# Mutations at the interface of a minibinder with 3-hydroxyisobutyryl-CoA hydrolase

A phenylalanine on a β-strand marks this site on mitochondrial 3-hydroxyisobutyryl-CoA hydrolase from Dictyostelia. It forms a hydrophobic patch with a nearby methionine and proline, among loops rich in lysine. The binder is an acidic, 66-residue helical protein. All structures and effects described here are computed, and none is measured.

Target sequence: MDRLLTISNHIGKNIRQFSTSTEEVLFEKKGKCLKVLLNRPKALNALNPNMVKILTPKYLEMKTKKDGEGVIVMKGAGEKAFCAGGDIRAIYDYKQLNEEQKSKTNDIGDLFFREEYILNNLIGTNPIAQVSIYNGFAMGGGIGLSVHGKFRVATENTVFAMPETGIGFFCDVGGSYFLPRLPNNYGMYLALTGSKLKGNNVYLAGVATHFVSNEHIQALEKEIEECENPTSQTINSILTKYHDKSKSTSNEYNDNLGDIERIFGKNSVKEIFEQLELLENSEWAKQTLKTLKSVSPSSLMVVFEQMKQGAKLPSLAKCLEMEFRISQHFLEKPDFFEGVRALLVDKDKNPKWLPPSIDQIDQTLVNSYFKPLSNNKELKF

Starting binder sequence: SFDDWSRDDWYDWVDDTDEENYDALRFVLDVLLSDDDDDLDDGDLDDMDIEELADGFYGAFDDNNQ

Folding the sequences together gives this model.
């Protein structure tokens, strides 16, 4: 706690100091608007523990505010990404340490996910409005910084994905809350396949609340900055004025919507596979099945259960408590580390999943990912 | 729009990225190419240099400009 207060004090002073290279999150206050800039553009603004430590005190300060007493505008630095995930390599590297090295190093698998999920909940329970502008790649951990806020703006450059099953993980950061609440069983589809959404399709699927052409983003930001009474209602009115209604027609989102709704509404991963196999004349179904057969089978089975349970949980906080359990159990099993190895370390893109197919995964293995942790290790809100 | 970026624009962007940050680029590129059969030879990605990363990103957005 004392280290967090020290870091918070340095961050507060950095609003007056524009260092070009040392601060990974920048803040600028304009009237009642706090502009938050994710500032690791060379790493596509990927979320790391330091960024979480910088952000968290700002959101803690806001807990006593009321609607209209401020507004947050969050963007990524550079022109390519809002935030393209988290620092999964660091978790892999920690796992490789010997026992002496581990005794001198904090367990970032516990600390990073714990602190990140606390921040996700602070964002989702913030009394003042947040506008997250998806100015490029918005993926994984970047979604946890944004989707739980009241407003998310997609542009023609936005690429959304929750691709965690492909690296042997699961859709964390509140994925249990927002994904099962998307219409048309689209959240289950996105969670299992890791499929990307581009541009206005991010709005059509319900991940973004508005679609604003990139050429109008600066004007939108300026109008929010100048808003004297930035209630959620007023901010919504501003966003709606900039929303490009011409993008409300048929798009890639609609191309397979009926099949997605039917197939990803089935009661098991096995039934989903069977239904995709029956669509012999659908290139979408063939590609979707190929994708599902390439990702971690354990991740598929756990994420399916995660979505079902998340749909029934009463709050983001309860979803994050469940997700923290799941995360810690993934760190005791092989597939996450194999996924990171195959993609980032050895780069062979040929992960060897264990077990290698859904047919070898029983309910006991699935349930093991949801088991309580010891009392002193649970995340509690 | 990313669809308007030339190969040189993507090359300049990747070239400005230090090798220690290529993990983020590889992660995003894997997502972008997940639908594609053959934009890159998977064996060639093992020691990707700046040109191969840039070609991957260019290809991912050029195909979407159809």
């Amino acid at each position: 706690m004392d280290r967090l207060l020290t870091i918070s004090n340095h961050i507060g002073k950095n609003i007056r100091q524009f260092s070009t290279s040392t601060e990974e999150v920048l803040f600028e206050k304009k009237g009642k608007c706090l502009k938050v800039l994710l500032n690791r553009p060379k790493a596509l603004n990927a979320l790391n523990p330091n960024m979480v430590k910088i952000l968290t005190p700002k959101y803690l300060e806001m807990k006593t505010k009321k609607d209209g007493e401020g507004v947050i505008v969050m963007k990524g630095a550079g022109e390519k990404a809002f935030c393209a995930g988290g620092d999964i390599r660091a978790i892999y590297d920690y796992k490789q340490l010997n026992e002496e090295q581990k005794s001198k190093t904090n367990d970032i698998g516990d600390l990073f996910f714990r602190e990140e999920y606390i921040l996700n909940n602070l964002i989702g329970t913030n009394p003042i409005a947040q506008v997250s502008i998806y100015n490029g790649f918005a993926m994984g951990g970047g979604i946890g910084l944004s989707v739980h806020g009241k407003f998310r703006v997609a542009t023609e450059n936005t690429v959304f994905a929750m691709p965690e099953t492909g690296i042997g993980f699961f859709c964390d950061v509140g994925g249990s809350y927002f994904l099962p609440r998307l219409p048309n069983n689209y959240g289950m589809y996105l969670a299992l396949t890791g499929s990307k959404l581009k541009g206005n399709n991010v709005y059509l699927a319900g991940v973004a609340t508005h679609f604003v052409s990139n050429e109008h983003i600066q004007a939108l930001e300026k109008e929010i900055e100048e808003c004297e009474n930035p209630t959620s209602q007023t901010i919504n009115s501003i966003l709606t004025k900039y929303h490009d209604k011409s993008k409300s027609t048929s798009n890639e989102y609609n191309d397979n919507l009926g099949d997605i709704e039917r197939i990803f509404g089935k009661n098991s991963v096995k039934e989903i596979f069977e239904q995709l196999e029956l669509l012999e004349n659908s290139e979408w179904a063939k590609q979707t099945l190929k994708t599902l057969k390439s990702v971690s089978p354990s991740s598929l089975m756990v994420v399916f259960e995660q979505m079902k349970q998340g749909a029934k949980l009463p709050s983001l906080a309860k979803c994050l408590e469940m997700e923290f359990r799941i995360s810690q159990h993934f760190l005791e099993k092989p597939d996450f580390f194999e996924g990171v190895r195959a993609l980032l370390v050895d780069k062979d893109k040929n992960p060897k999943w264990l077990p290698p197919s859904i047919d070898q995964i029983d309910q006991t293995l699935v349930n093991s990912y949801f088991k309580p942790l010891s009392n002193n290790k649970e995340l509690k809100f | 729009s990313f669809d308007d970026w030339s190969r040189d624009d993507w090359y300049d962007w990747v070239d400005d990225t230090d090798e220690e940050n290529y993990d983020a680029l590889r992660f995003v590129l894997d997502v972008l190419l997940s639908d594609d059969d053959d934009d890159l030879d998977d064996g060639d990605l093992d020691d990707m240099d700046i040109e191969e990363l840039a070609d991957g990103f260019y290809g991912a957005f050029d195909d979407n400009n159809q």

Initially, the binder's second helix lies across target Leu44, Phe137, Met139 and Pro163, while binder aspartates pair with target Arg89, Lys196, Lys290 and Lys349. Each design mutates the running best, beginning with this sequence.

## The binder's loops and central helix

Design 1 carries p.Asp46Gly and is, by the model's reckoning, a far weaker binder than the starting sequence. Binder Asp46, in a loop, only grazes target Asp346 and Lys347, yet the variant cannot be placed reliably on the target. Such slight contacts do not explain the loss, and the mutation is dropped.

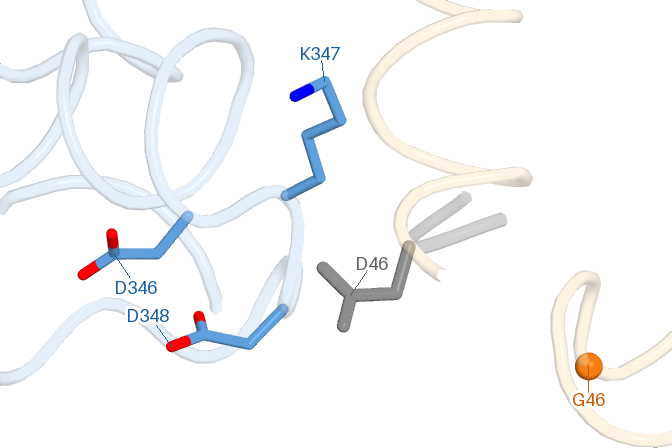
p.Asp46Gly is overlaid on the earlier pose near target Asp346, Lys347 and Asp348, with the old residue gray, the new one orange and the target's residues blue. Here and below, any dashes link polar atoms that lie close in one sampled model; some don't hold up in repeat predictions, and the text doesn't count them.

Design 2, p.Phe2Trp, is predicted to bind far more loosely than the running best. In the binder's N-terminal loop, Phe2 rests against target Lys80, Gly136 and Phe137 and makes a backbone hydrogen bond to Asn157. Tryptophan yields no dependable complex, perhaps because its larger ring does not fit this space. Phe2 stays.

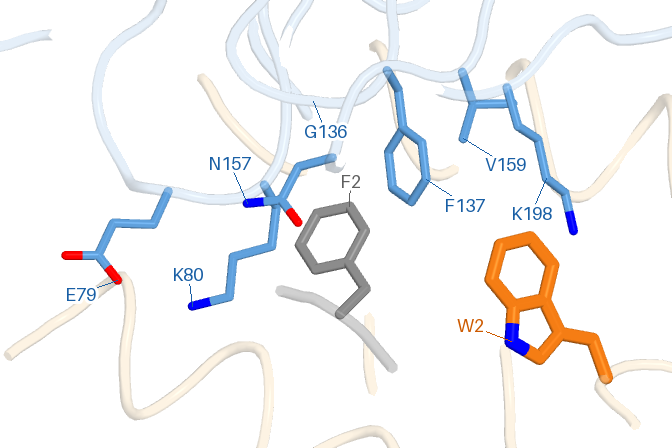
p.Phe2Trp is overlaid on the earlier pose among target Lys80, Gly136, Phe137 and Asn157.

Design 3 combines p.Ala24Ile, p.Val31Ala, p.Asp42Gln and p.Asp46Gly, and its modelled grip on the target is tighter than before. In the binder's second helix, Ile24 keeps alanine's contacts with target Ala43 and Leu44 and also reaches Ala46, while Ala31 meets target Met139 and Pro163 as valine does. Binder loop residues Gln42 and Gly46 touch the target only lightly.

Elsewhere, binder Asp36 gains a salt bridge to target Lys196, and binder Ser34 a backbone hydrogen bond to target Thr291. Fuller packing at position 24 may help, but no mutation is isolated. All four pass into the new running best, including p.Asp46Gly, whose effect evidently depends on context.

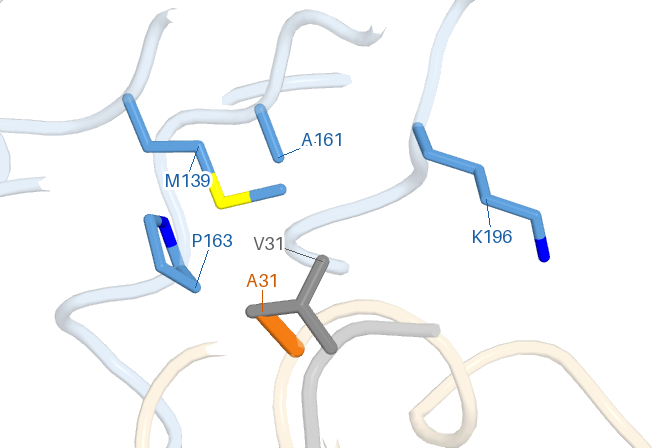
p.Val31Ala is shown with target Met139, Ala161, Pro163 and Lys196.

## The C-terminal tail and first helix

Design 4, p.Asn64Asp, is computed to be a much weaker binder than the running best and is discarded. Asn64, in the binder's tail, has no persistent target contact in this background, yet aspartate leaves the binding mode unresolved. The contacts offer no explanation.

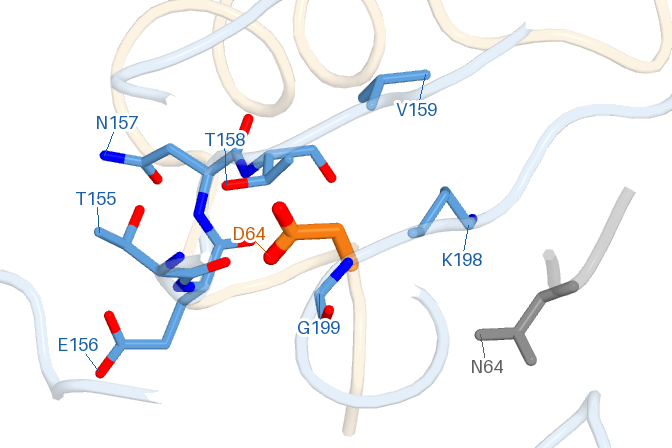
p.Asn64Asp is overlaid on the earlier pose near target Glu156, Asn157, Val159 and Lys198.

Design 5, p.Trp13Phe, is expected to bind more tightly and becomes the running best. In the binder's first helix, phenylalanine preserves tryptophan's contacts with target Leu44 and Lys80 and adds Phe137. Binder Phe2 also gains target Val159. This mutation is tested alone, and the smaller ring plausibly settles more closely against the hydrophobic patch.

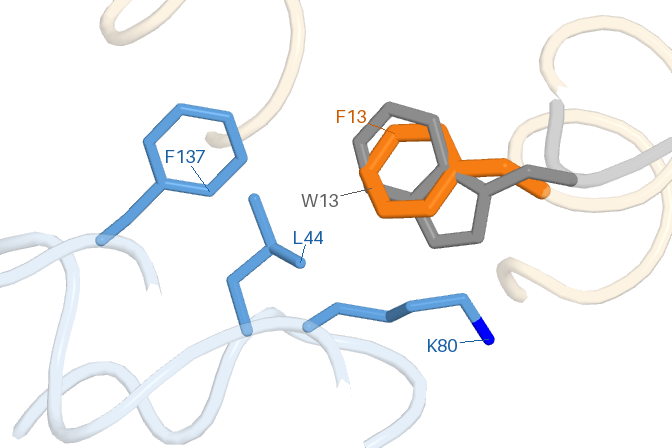
p.Trp13Phe is shown with target Leu44, Lys80 and Phe137.

## The central helix and its flanking loops

Design 6 carries p.Thr17Val, p.Arg26Trp, p.Ser34Gly and p.Gly43Leu, and its predicted grip is looser than before. In the binder's second helix, Arg26 lies against target Lys347 despite their like charges, whereas tryptophan only brushes it. Binder Gly34 loses serine's backbone hydrogen bond to target Thr291. In the binder's loops, Val17 gains target Leu44, Leu43 has no lasting partner, and residues 45 and 46 lose their backbone bonds to target Lys347. These losses may outweigh the added packing, and the set is rejected.

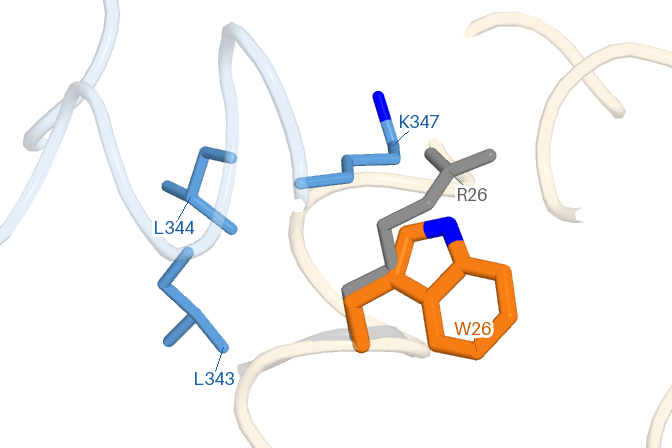
p.Arg26Trp is shown with target Leu343, Leu344 and Lys347.

Design 7 pairs p.Thr17Val with p.Asp35Gly, and the model rates it a stronger binder than the running best. Binder Thr17 merely skims target Lys42, whereas valine, with a methyl in place of the hydroxyl, packs against target Leu44. Binder loop position 35 makes only marginal contacts before and after. Binder Asp16 gains a salt bridge to target Lys42, with which binder Asp18 trades a salt bridge for a backbone hydrogen bond. Hydrophobic packing, glycine's flexibility or both could be responsible, and both mutations are kept.

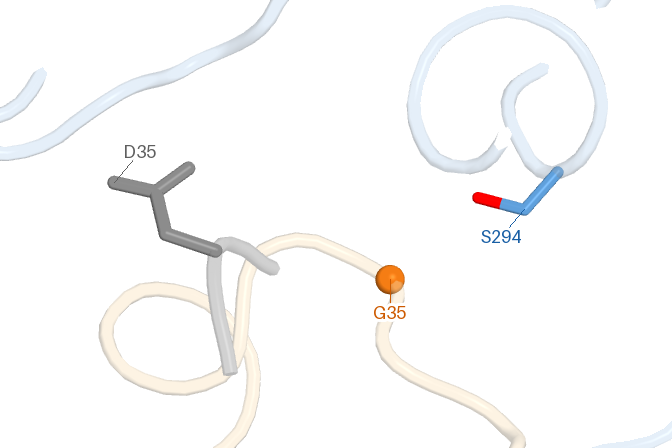
p.Asp35Gly is shown near target Ser294, with the old binder overlaid on the new pose.

Design 8, with p.Trp5Glu, p.Asp16Ala, p.Phe27Tyr and p.Leu32Phe, is predicted to bind far more loosely and is abandoned. Every replaced residue has target partners: Trp5 lies on Lys80, Asp16 pairs with Lys42 and Lys80, Phe27 meets Ile88 and Pro163, and Leu32 engages Phe137 and Lys196. No trustworthy arrangement emerges for the variant. Lost salt bridges or crowding beneath the second helix could contribute, but the causes cannot be separated.

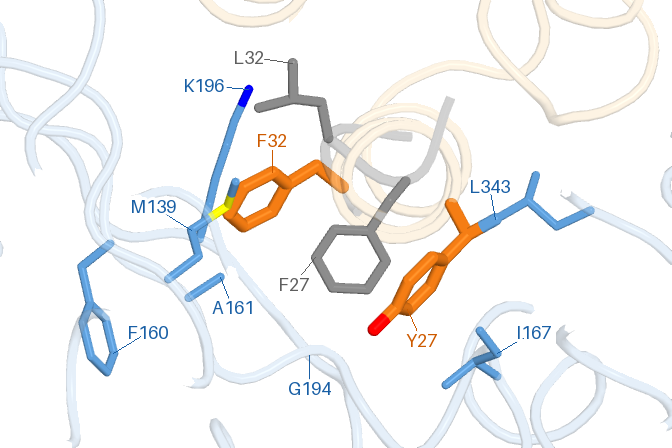
p.Phe27Tyr and p.Leu32Phe are shown with target residues including Met139, Ile167, Lys196 and Leu343.

Design 9 introduces p.Arg26Tyr, p.Ser34Gln and p.Leu45Trp, and its computed grip is tighter than before. Binder Tyr26 keeps the packing against target Lys347 without arginine's positive charge. Binder Gln34 retains the backbone bond to target Thr291, and its longer side chain contacts Pro163 and Val295 and hydrogen-bonds to Thr165 and the backbone of Thr193.

In the following loop, binder Trp45 keeps leucine's contact with target Lys349 and adds Leu343 and a backbone bond to Lys347. Reduced repulsion, new hydrogen bonds and broader packing may each contribute. This design becomes the running best.

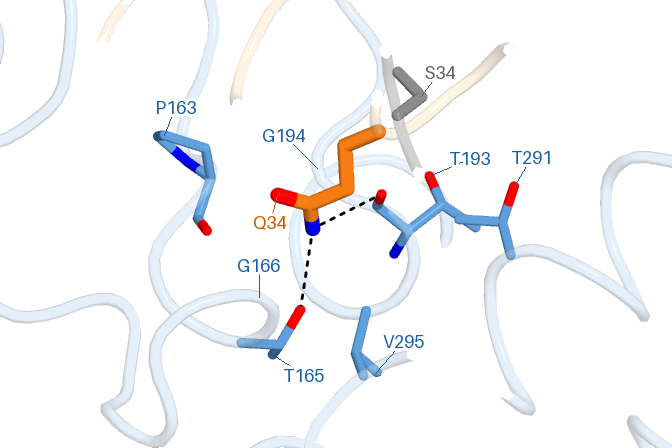
p.Ser34Gln is shown with target Pro163, Thr165, Thr193, Thr291 and Val295.

## The charged rim

Design 10 carries p.Asp44Asn, p.Asp55Glu and p.Asn64Asp and is, by the model's reckoning, about as good a binder as the running best, which stands. Binder loop residue 44 contacts target Asp348 whether charged or neutral, while binder positions 55, in the third helix, and 64 have no stable partners. The tolerance of p.Asn64Asp here suggests that its effect in design 4 depends on the surrounding sequence.

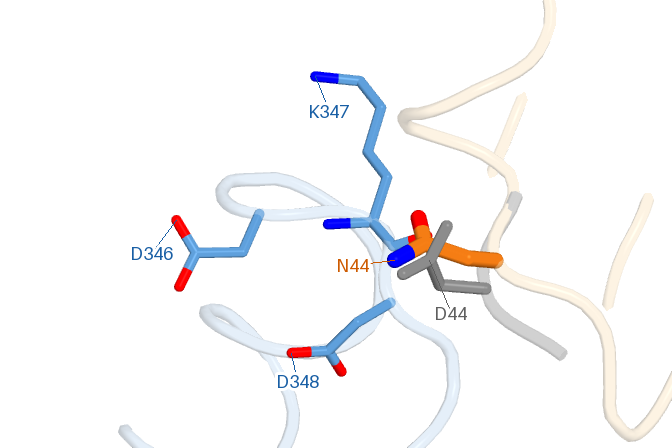
p.Asp44Asn is shown with target Asp346, Lys347 and Asp348.

Design 11, with p.Asp3Glu, p.Asp23Trp and p.Asp36Asn, has a predicted affinity on par with the running best and is not retained. In the binder's loops, Glu3 preserves the salt bridge to target Lys198, and residue 36 still grazes target Gln287. In the second helix, binder Trp23 gives up a salt bridge to target Arg89 but spreads over Ala46, Asp87, Ile88, Arg89 and Leu344. Binder Asp37 also loses its pairing with target Lys290, so extra packing may simply offset lost charge pairs.

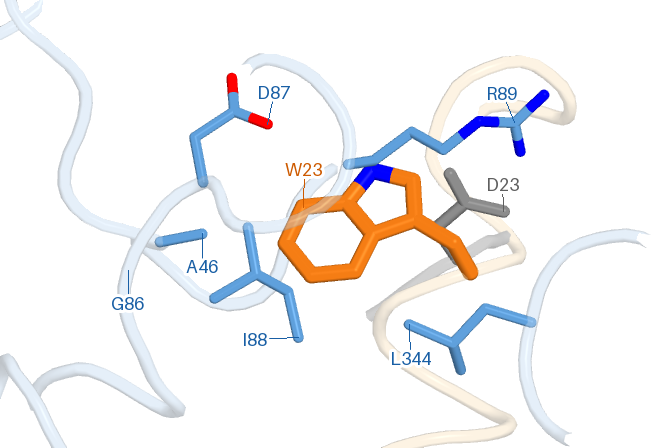
p.Asp23Trp is shown with target Ala46, Asp87, Ile88, Arg89 and Leu344.

Design 12 combines p.Tyr26Phe, p.Asp36Tyr, p.Gly46Ala and p.Asn65Tyr, and its modelled grip is no tighter or looser than before. Binder Phe26 still rests on target Lys347, suggesting that the hydroxyl is dispensable, and binder Ala46 keeps the backbone bond to that lysine. Binder Tyr36 makes fuller contact with target Gln287, while tail position 65 remains unengaged. None is carried forward.

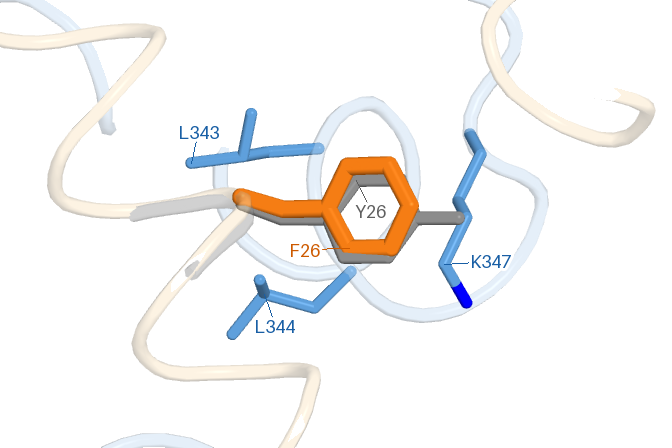
p.Tyr26Phe is shown with target Leu343, Leu344 and Lys347.

## The middle of the central helix

Design 13, with p.Ser1Gln, p.Leu25Phe and p.Tyr26Ile, is computed to be a weaker binder than the running best and is set aside. Binder residue 1 contacts target Glu156 either way, and binder Phe25 presses on target Leu44, which leucine scarcely reaches. However, binder Phe13 and Val17 lose that same partner, and binder Trp5 loses target Lys80. Binder Ile26 shifts from target Lys347 to Leu343 and Leu344. The new ring may displace existing packing, although the change at position 26 could also matter.

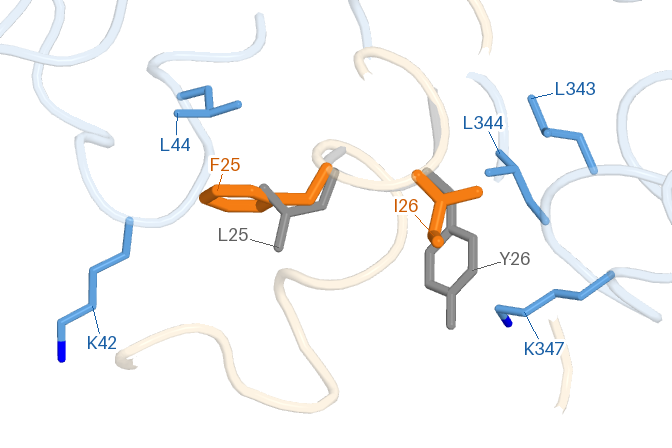
p.Tyr26Ile and p.Leu25Phe are shown with target Lys42, Leu44, Leu343, Leu344 and Lys347.

Design 14, with p.Val28Ile and p.Asp44Asn, is expected to bind about as tightly as the running best and is not adopted. Binder Ile28 keeps valine's contacts with target Phe137 and Met139 and adds Ala84, but binder Ala31 loses target Met139. Binder Asn44 only brushes target Asp348, and the salt bridge from binder Asp37 to target Lys290 disappears. The gains and losses appear to balance.

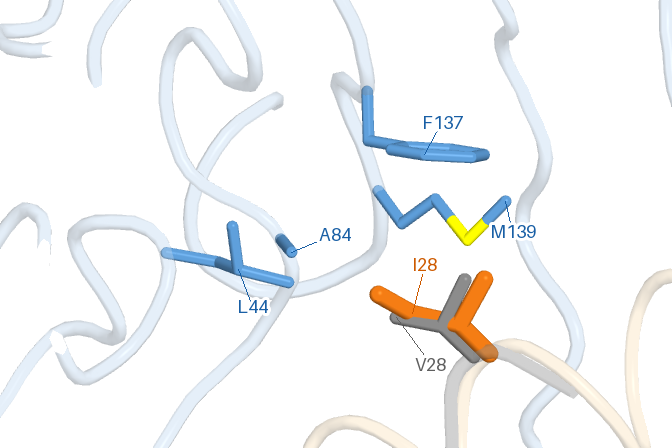
p.Val28Ile is shown with target Leu44, Ala84, Phe137 and Met139.

## The whole interface

The overall best is design 9, predicted to bind far better than the starting sequence through a confidently modelled interface. It carries p.Trp13Phe, p.Thr17Val, p.Ala24Ile, p.Arg26Tyr, p.Val31Ala, p.Ser34Gln, p.Asp35Gly, p.Asp42Gln, p.Leu45Trp and p.Asp46Gly.

Final binder sequence: SFDDWSRDDWYDFVDDVDEENYDILYFVLDALLQGDDDDLDQGDWGDMDIEELADGFYGAFDDNNQ

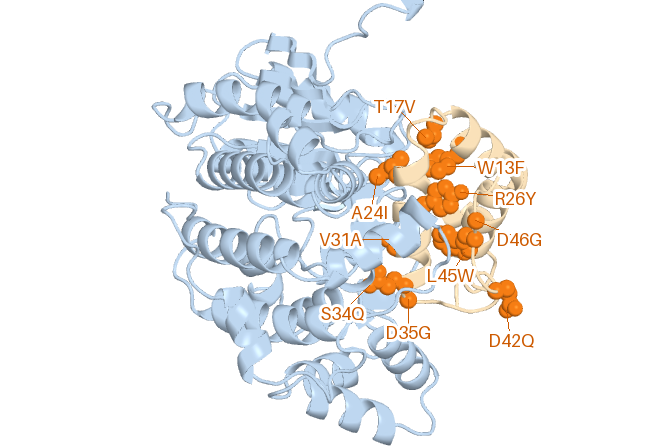
The final complex shows the target in pale blue and the binder in pale orange, with side chains that differ from the start as orange spheres.

The predictions favor a closely fitted hydrophobic face. Binder Phe2, Phe13, Val28, Leu32 and Phe61 surround target Phe137, binder Phe27 and Ala31 meet target Pro163, and binder Val17 and Ile24 cover target Leu44. They also favor, as a group, an uncharged six-membered aromatic ring at binder position 26, a long hydrogen-bonding side chain at 34 and a large aromatic at 45. At the rim, acidic binder residues pair with the target's lysines and Arg89, and the backbone of binder residues 45 and 46 holds target Lys347.

The predictions disfavor tryptophan at binder positions 2 and 13. Less certainly, because the evidence comes from combined mutations, they disfavor extra bulk at 25, 27 and 32, tryptophan or isoleucine at 26, glycine at 34, and loss of binder Trp5 or Asp16. A larger side chain appears to offer little when its new contacts come at the expense of existing ones.